User: A phenylalanine in a loop, with lysines close by, is the most distinctive residue of this site on a GAD-related domain-containing protein from Bacillales.

The target sequence is: MDKIFDGFSIEASVPEALIIKYKDRVPEEILEAWQNYGFGTLMDGYLKLVNPQEYEEILEESSERYKDSVVLFTTAMGDILIWSDGYVRLLNYRYGIVKTIMSKFKFFFQSLESEKFKSDYLMWKPYQEAVKKTGNTCL

The starting design, an 86-residue minibinder, is: SLKEIVKEEIKKISNDPEVKKILNNMFEALDEDELEDLLYLLEIDPEVVIGALKNLGYFKEDINEETLKVFIESLKKVLKEFKENQ

Predicted structure:
């Protein structure tokens, strides 16, 4: 069990229909997280494990290159994390800026325990500074 | 192959049988993309690498601190060869 799910705040369980729809389109680790936890928030609200079906239309409208990718998470900084061609990628959907974060999913959840990883790839330092100024985890 | 180069390097650089066994097991089980991700994590946060490998069951439950130190130093050396041969 990954420590990053300690304090997970569930918003919804994952219907079997969504499991069937996405089972060959997402990493096994995501299927396990959906089954064990559901959709909801982790990292004190920074990451939201989301229903990818709710993001298909937005992704189609904002990124021709990645329109067939699966949205796995959103961040409190307004980015989305997608599963694209077997990579974990961060997309700022307003500007179409893309950063490849991991080549496989196997170590992604463990890497979230690293302050350096979060700072390098997830806008973690800007988020922490925004929280200090506002006293709020939601931006 | 890259895995063959790494196996030869493991033979050369560790005298600790437990460390050598762990290294061989992990390099046999992980694919090249997974090793690239692990190399990055080792460069930025070795404690996260230890945690990840513990979660995957590569260490005995009672592994001591000296063995972990030898393992990390050995892993750094092997991954240097991995990086140089990409």
């Amino acid at each position: 069990m990954d420590k990053i799910f300690d304090g997970f705040s569930i918003e919804a369980s994952v219907p079997e229909a969504l499991i069937i729809k996405y089972k060959d389109r997402v990493p096994e680790e995501i299927l396990e997280a959906w089954q064990n936890y559901g959709f909801g928030t982790l990292m004190d609200g920074y990451l939201k494990l989301v229903n990818p079906q709710e993001y298909e239309e937005i992704l189609e409208e904002s990124s021709e290159r990645y329109k067939d990718s699966v949205v796995l998470f959103t961040t409190a900084m307004g980015d989305i994390l997608i599963w694209s061609d077997g990579y974990v990628r961060l997309l700022n959907y307003r500007y179409g800026i893309v950063k490849t974060i991991m080549s496989k999913f196997k170590f992604f959840f463990q890497s979230l325990e690293s302050e350096k990883f979060k700072s390098d790839y997830l806008m973690w330092k800007p988020y922490q500074e925004a929280v200090k100024k506002t006293g709020n985890t939601c931006l | 192959s890259l895995k063959e180069i790494v196996k030869e390097e493991i033979k050369k650089i560790s005298n600790d049988p437990e460390v050598k066994k762990i290294l061989n097991n992990m390099f046999e089980a992980l694919d090249e993309d997974e090793l690239e991700d692990l190399l990055y994590l080792l460069e930025i946060d070795p404690e996260v690498v230890i945690g990840a490998l513990k979660n995957l069951g590569y260490f005995k439950e009672d592994i001591n601190e000296e063995t972990l130190k030898v393992f990390i130093e050995s892993l750094k050396k092997v991954l240097k060869e991995f990086k140089e041969n990409q």

How does the binder meet that phenylalanine?

Advisor: The structures and binding outcomes here are all computed, with none measured in a laboratory. The binder's L30, L38, L41, A52 and L56 surround the phenylalanine, target F107. Nearby, binder D31 forms a salt bridge with target K104, and binder D37 hydrogen-bonds to the backbone of target S103 and K104.

User: The first trial is E34S, in binder helix 3, where the glutamate lies against target K104 and K106. True or false: predicted binding falls below that of the starting design.

Advisor: True, it is predicted to bind less well. Serine only grazes those lysines and target F107. Glutamate's length and negative charge probably suit this positive patch better.

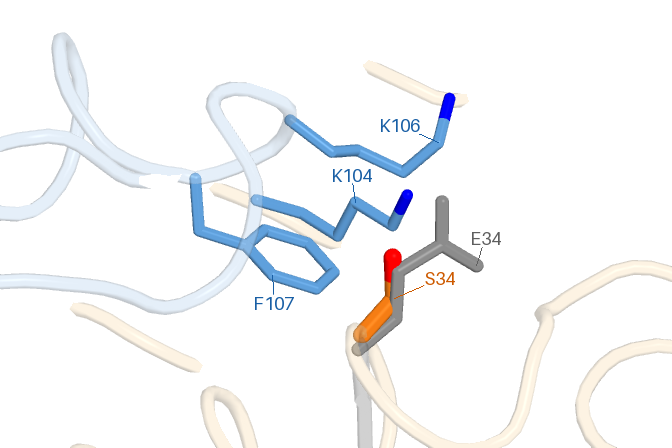
E34S beside target K104, K106 and F107, with the old side chain gray, the new one orange and target residues blue. The close-ups each come from a single predicted structure, whose polar contacts are dashed; the description keeps to bonds found in a majority of the models.

User: Binder L56, in helix 4, rests on target F107. Would L56F make the binder better?

Advisor: Probably, yes; predicted binding improves. The ring contacts target K106 as well as F107, and its broad face may cover them more fully. L56F is carried forward in the best design so far.

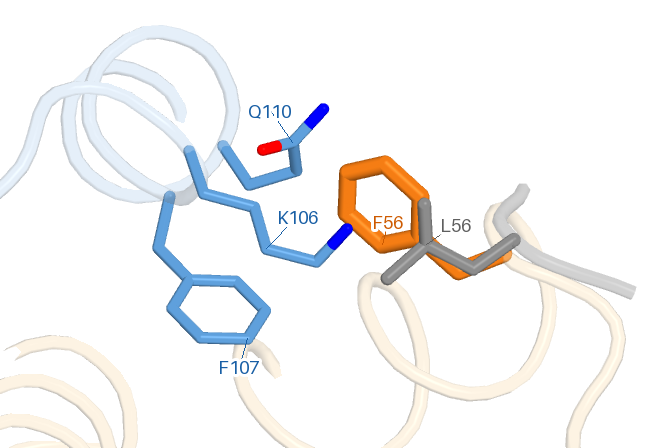
L56F with target K106, F107 and Q110.

User: Binder E34 meets target K104 and K106, and binder V48, in helix 4, touches target S114. Briefly: E34K with V48T, and binding?

Advisor: The pair greatly impairs predicted binding, and no reliable bound arrangement emerges. A lysine facing lysines could be repelled, but the threonine may contribute too.

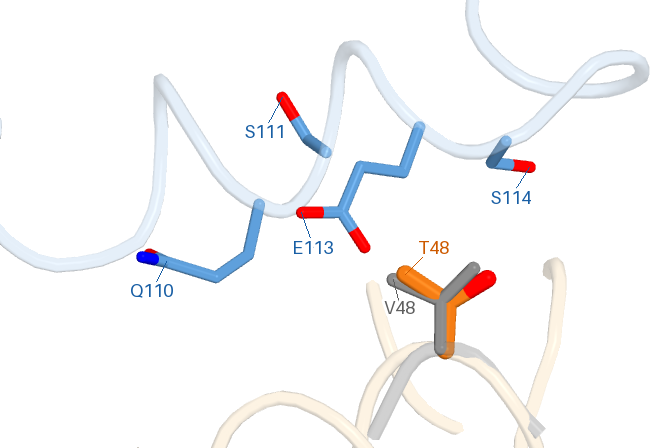
V48T, with the variant laid onto the earlier design's pose, near target Q110, S111, E113 and S114.

User: Binder A52, in helix 4, sits against target F107 and Q110. Tell me whether A52K improves affinity.

Advisor: No, predicted affinity drops sharply. The lysine forms salt bridges with target D2 and E113 and still touches Q110, but it loses F107. A snug fit by a small side chain seems to matter more here than added charge pairs.

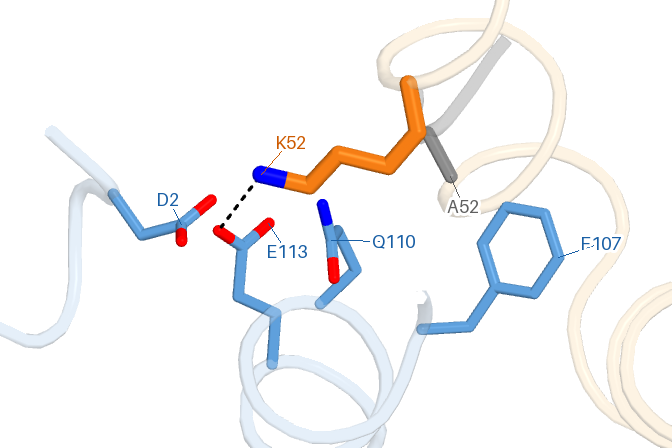
A52K with target D2, F107, Q110 and E113.

User: Binder L41, in helix 3, contacts target F107 and S111, while E34 lies along the two lysines. Indicate whether E34V with L41A raises, lowers or preserves binding.

Advisor: It lowers predicted binding greatly. Valine makes no lasting contact, and alanine keeps only F107. Binder L30 also leaves the target, and D31 loses its salt bridge. Shrinking both side chains may loosen this whole stretch.

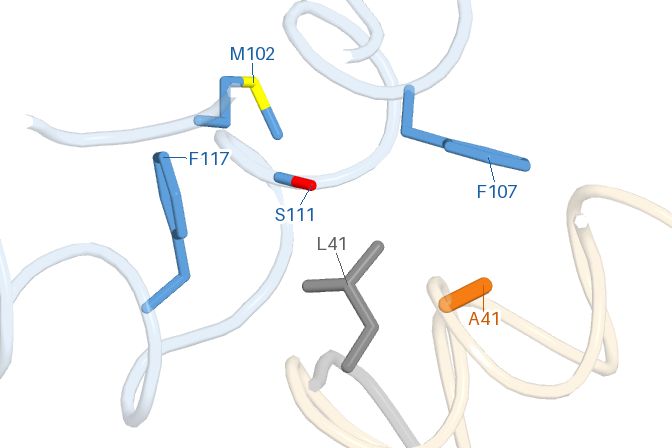
L41A with target M102, F107, S111 and F117.

User: Binder N55, in helix 4, only brushes target M1, D2 and Q110, and F59, in the following loop, has no steady contact. True or false: N55Y with F59I binds less well than the best design so far.

Advisor: False; it is predicted to bind better, and both swaps stay. Tyrosine hydrogen-bonds to target D2 and lies against Q110, while I59 remains off the interface. Binder Y40 gains contact with target M102 and a backbone hydrogen bond to I101, and binder L41 trades target F107 for F117. Tyrosine's reach is a plausible explanation, though neither swap is tested alone.

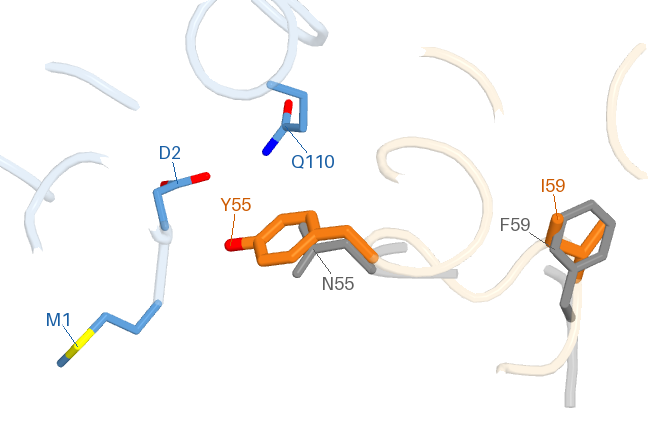
N55Y and F59I, with target M1, D2 and Q110.

User: Binder M26, in helix 2, makes no regular contact with the target. Would M26L make the binder better?

Advisor: Probably not; predicted binding looks about the same. Leucine also stays clear of the target, as might be expected of a mild hydrophobic swap outside the interface. M26 stays.

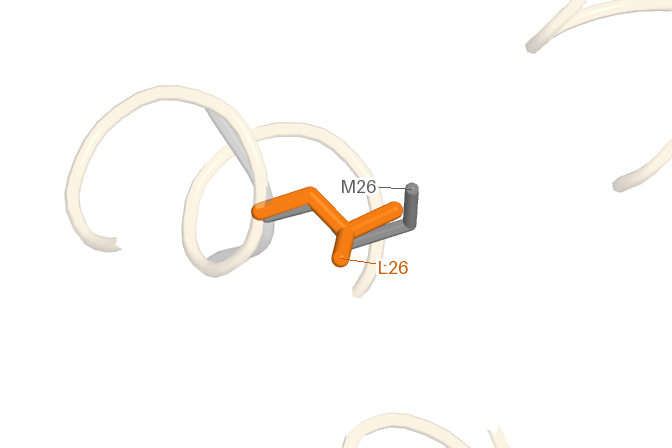
M26L, with no target residue close enough to be drawn.

User: Binder D37, in helix 3, touches target M102 and S103 and bonds to the S103 and K104 backbone. Binder D45, in a loop, touches and hydrogen-bonds to target S114. Briefly: D37E with D45S, and binding?

Advisor: Predicted binding is badly impaired. Yet glutamate keeps the backbone bonds and adds one to the S103 side chain, and serine still bonds to S114. Binder Y40 loses target I101, M102 and F117 while gaining a bond to D120. The longer acid may shift the helix, but the contacts don't clearly explain so large a drop.

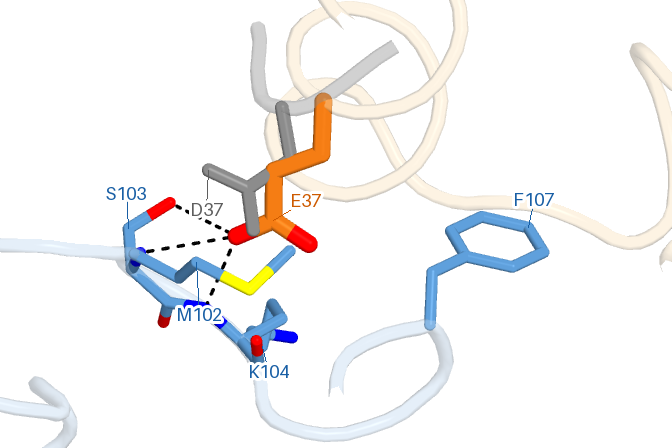
D37E with target M102, S103, K104 and F107.

User: Does D37M alone, replacing that backbone-bonding aspartate, improve affinity?

Advisor: No, predicted affinity drops steeply. Methionine settles against target M102, F107 and F117, but the bonds to the S103 and K104 backbone vanish. Hydrophobic contact apparently cannot replace a short carboxylate accepting hydrogen bonds from this loop.

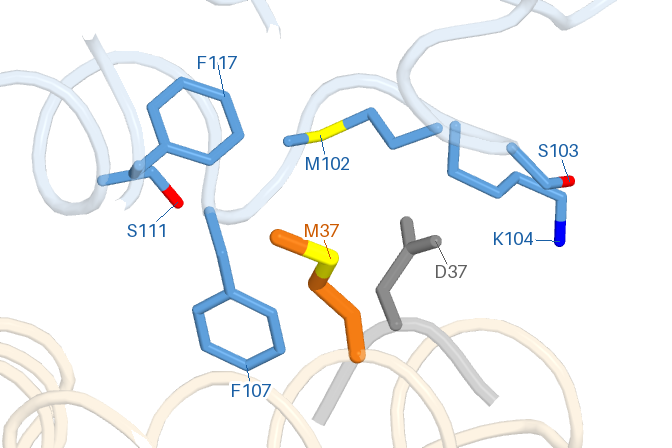
D37M with target M102, S103, K104, F107, S111 and F117.

User: Binder F56 now covers target K106, F107 and Q110, and E34 still meets K104 and K106. Indicate whether E34S with F56M raises, lowers or preserves binding.

Advisor: It lowers predicted binding by a wide margin. Serine retains only K106, and methionine loses Q110. E34S is already unfavorable alone, and giving up the rigid ring may add to the cost.

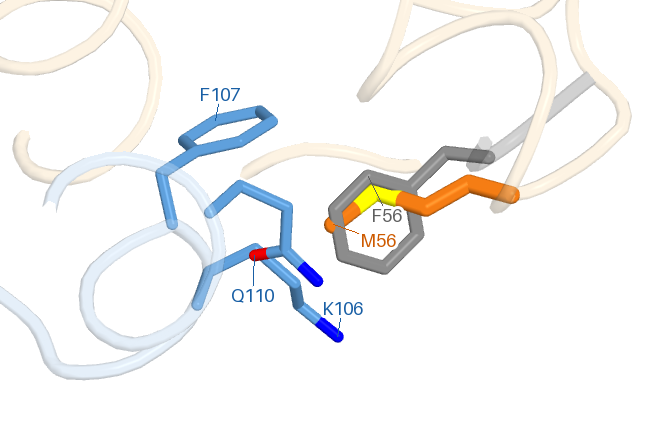
F56M with target K106, F107 and Q110.

User: In binder helix 3, E36 skims target S103, and L41 rests on target S111 and F117. True or false: E36H with L41N binds less well than the best design so far.

Advisor: True, it is predicted to bind far less well. Histidine skims S103 just as glutamate does, while asparagine makes only glancing contacts, including target M102, F117 and Y121. A polar amide in these largely hydrophobic surroundings is the likelier cause, though the swaps aren't separated.

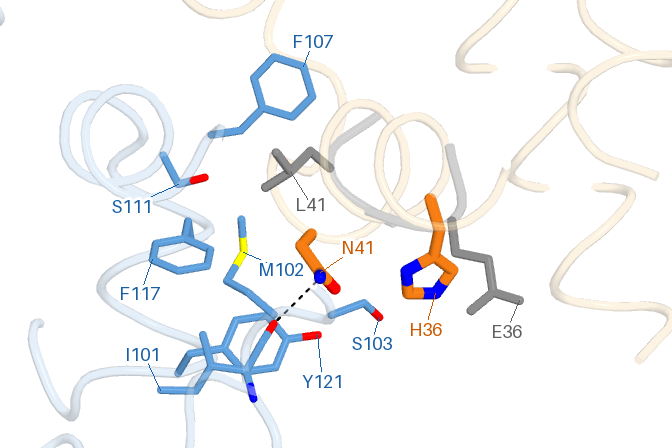
L41N and E36H, with target I101, M102, S103, F107, S111, F117 and Y121.

User: Binder L30, in a loop, touches target K106 and F107. Binder Y40, in helix 3, bonds to the target I101 backbone and contacts M102, F117 and Y121, while binder Y55 meets target D2 and Q110. Would L30F, Y40N and Y55K together make the binder better?

Advisor: Probably not; predicted binding looks worse. F30 keeps the leucine's partners, but N40 loses steady contact and K55 hardly reaches D2 or Q110. Removing either tyrosine could be responsible.

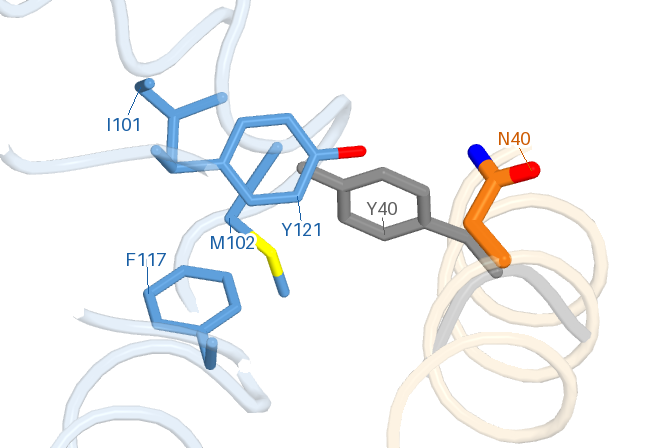
Y40N with target I101, M102, F117 and Y121.

User: Binder D31, in a loop, pairs with target K104, and binder F56 spans target K106, F107 and Q110. Briefly: D31Q with F56L, and binding?

Advisor: The model shows it heavily impaired. Neutral glutamine cannot form the salt bridge and only brushes K104, while leucine loses Q110. Both losses may count.

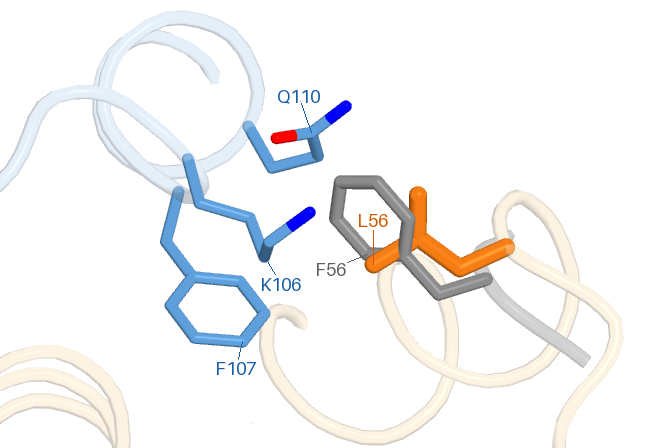
F56L with target K106, F107 and Q110.

User: In binder helix 4, A52 touches target F107 and Q110, Y55 bonds to target D2, and F56 covers K106, F107 and Q110. Tell me whether A52D, Y55V and F56L together improve affinity.

Advisor: No, predicted affinity plunges, and the binder has no dependable placement on the target. Putting a charge beside F107 while removing both rings plausibly spoils this face of the helix.

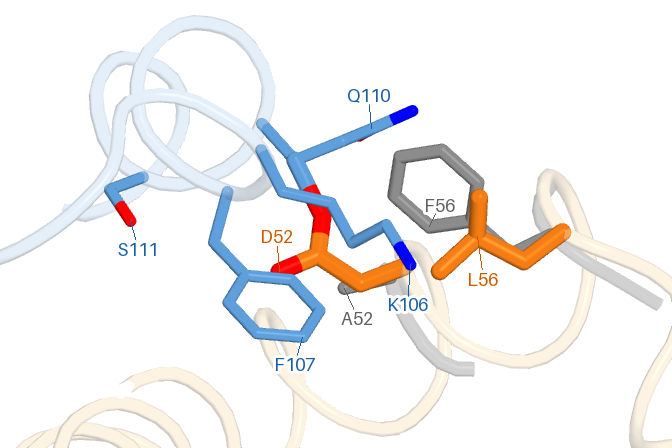
F56L and A52D, with target K106, F107, Q110 and S111.

User: Binder L42, V49 and F71, in helices 3, 4 and 5 respectively, all lack steady target contact. Indicate whether L42A, V49A and F71L together raise, lower or preserve binding.

Advisor: They raise predicted binding, and all three are carried forward. The new residues stay off the interface too. Binder V48 gains target E113, while binder Y40 loses target I101, M102 and F117. Smaller side chains may let the helices settle differently, but the contacts don't explain the gain.

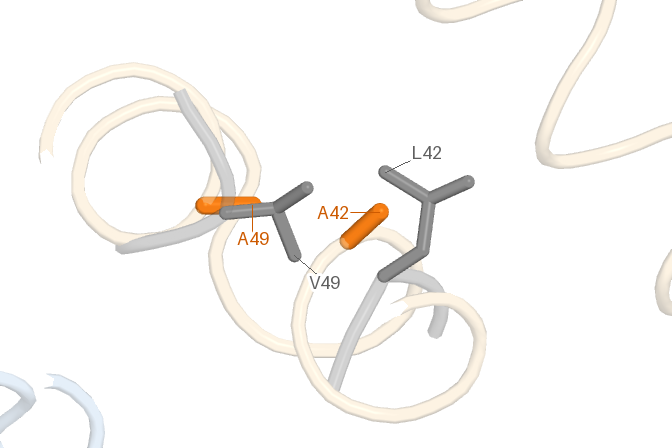
L42A and V49A, with no target residue close enough to be drawn.

User: Binder F56 still spans target K106, F107 and Q110. True or false: with F56L alone, the binder no longer binds as well as the best design so far.

Advisor: True, it is predicted to bind less well. Leucine keeps only F107. This mirrors the earlier gain from L56F and suggests that the ring's wider coverage matters.

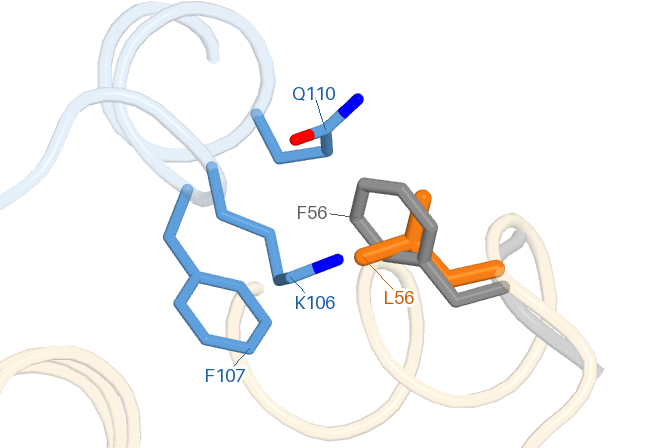
F56L with target K106, F107 and Q110.

User: Binder L30 touches target K106 and F107. In binder helix 3, D33 touches target S103, and D37 bonds to the S103 and K104 backbone. Would L30M, D33Y and D37E together make the binder better?

Advisor: Probably not; predicted binding looks far worse. Methionine loses K106, tyrosine adds K104, and glutamate bonds to S103 but misses the K104 backbone. Binder Y55 also loses its bond to target D2. D37E appears in another large drop, so length at 37 is suspect, though that swap is never isolated.

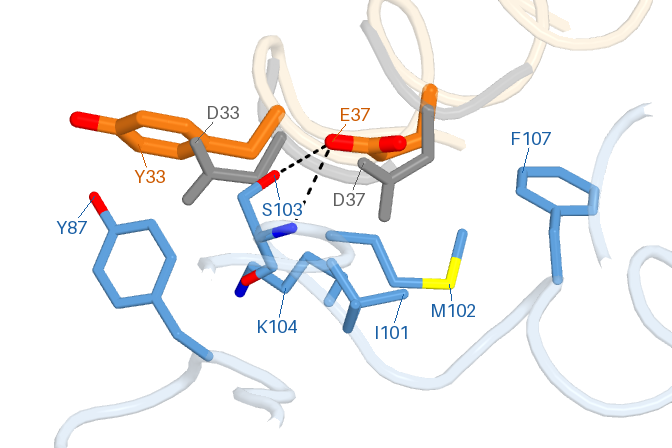
D37E and D33Y, with target Y87, I101, M102, S103, K104 and F107.

User: Binder Y58, in the loop after helix 4, leans on target K106. Briefly: Y58E and binding?

Advisor: It severely impairs predicted binding. Despite its opposite charge, glutamate makes no lasting contact with K106, and binder Y55 loses target D2 and Q110. The ring may both cover the lysine's hydrocarbon stem and steady this end of the interface.

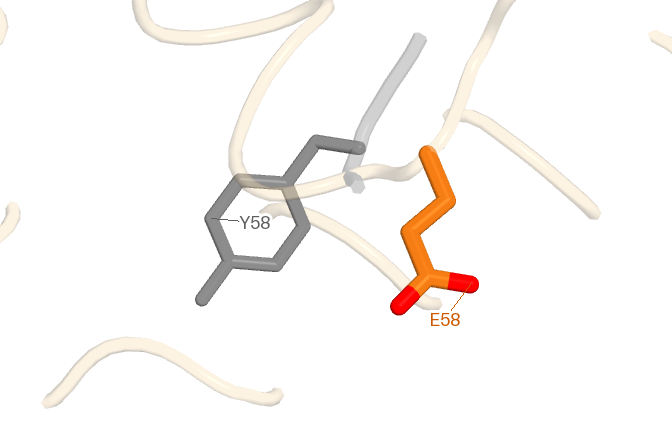
Y58E, with the old binder laid onto the new pose and no target residue close enough to be drawn.

User: Binder D33 rests against target S103. Does D33E improve affinity?

Advisor: No, predicted affinity is about steady. Glutamate keeps S103 and also reaches target K104, so this position seems to have room for either acid. D33 stays.

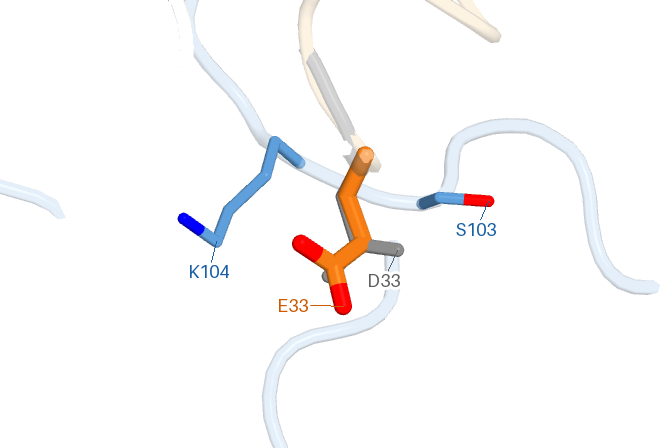
D33E with target S103 and K104.

User: Which design is best overall, and what does this target want from a binder?

Advisor: The best carries L42A, V49A, N55Y, L56F, F59I and F71L. Its modelled interface is confident, and it is predicted to bind far better than the start.

Its sequence is: SLKEIVKEEIKKISNDPEVKKILNNMFEALDEDELEDLLYLAEIDPEVAIGALKYFGYIKEDINEETLKVLIESLKKVLKEFKENQ

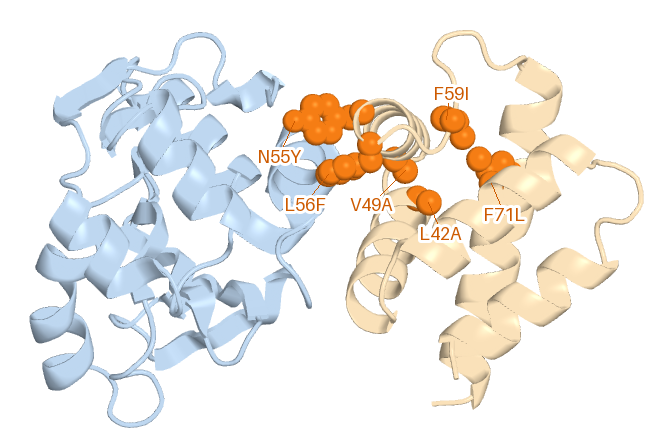
The whole final complex, with the target pale blue, the binder pale orange and side chains that differ from the start as orange spheres.

The predictions favor hydrophobic cover around target F107, supplied by binder L30, L38, a small A52 and an aromatic F56. They favor tyrosine at binder 58 against target K106 and, less certainly, at 55 against target D2 and Q110. Along the target's S103 to K106 loop they favor acids: binder D37 for the backbone, E34 beside the lysines and probably D31 for its salt bridge, with either acid at 33.

Binder L41, I44, D45 and V48 complete the interface along target S111 to F117, and leucine looks preferable to alanine or asparagine at 41. Smaller side chains at 42, 49 and 71 are favored as a set.

The predictions argue against charge at binder 52, losing the rings at 56 or 58, removing the acid at 34, and putting methionine or probably glutamate at 37, even where a swap offers new contacts.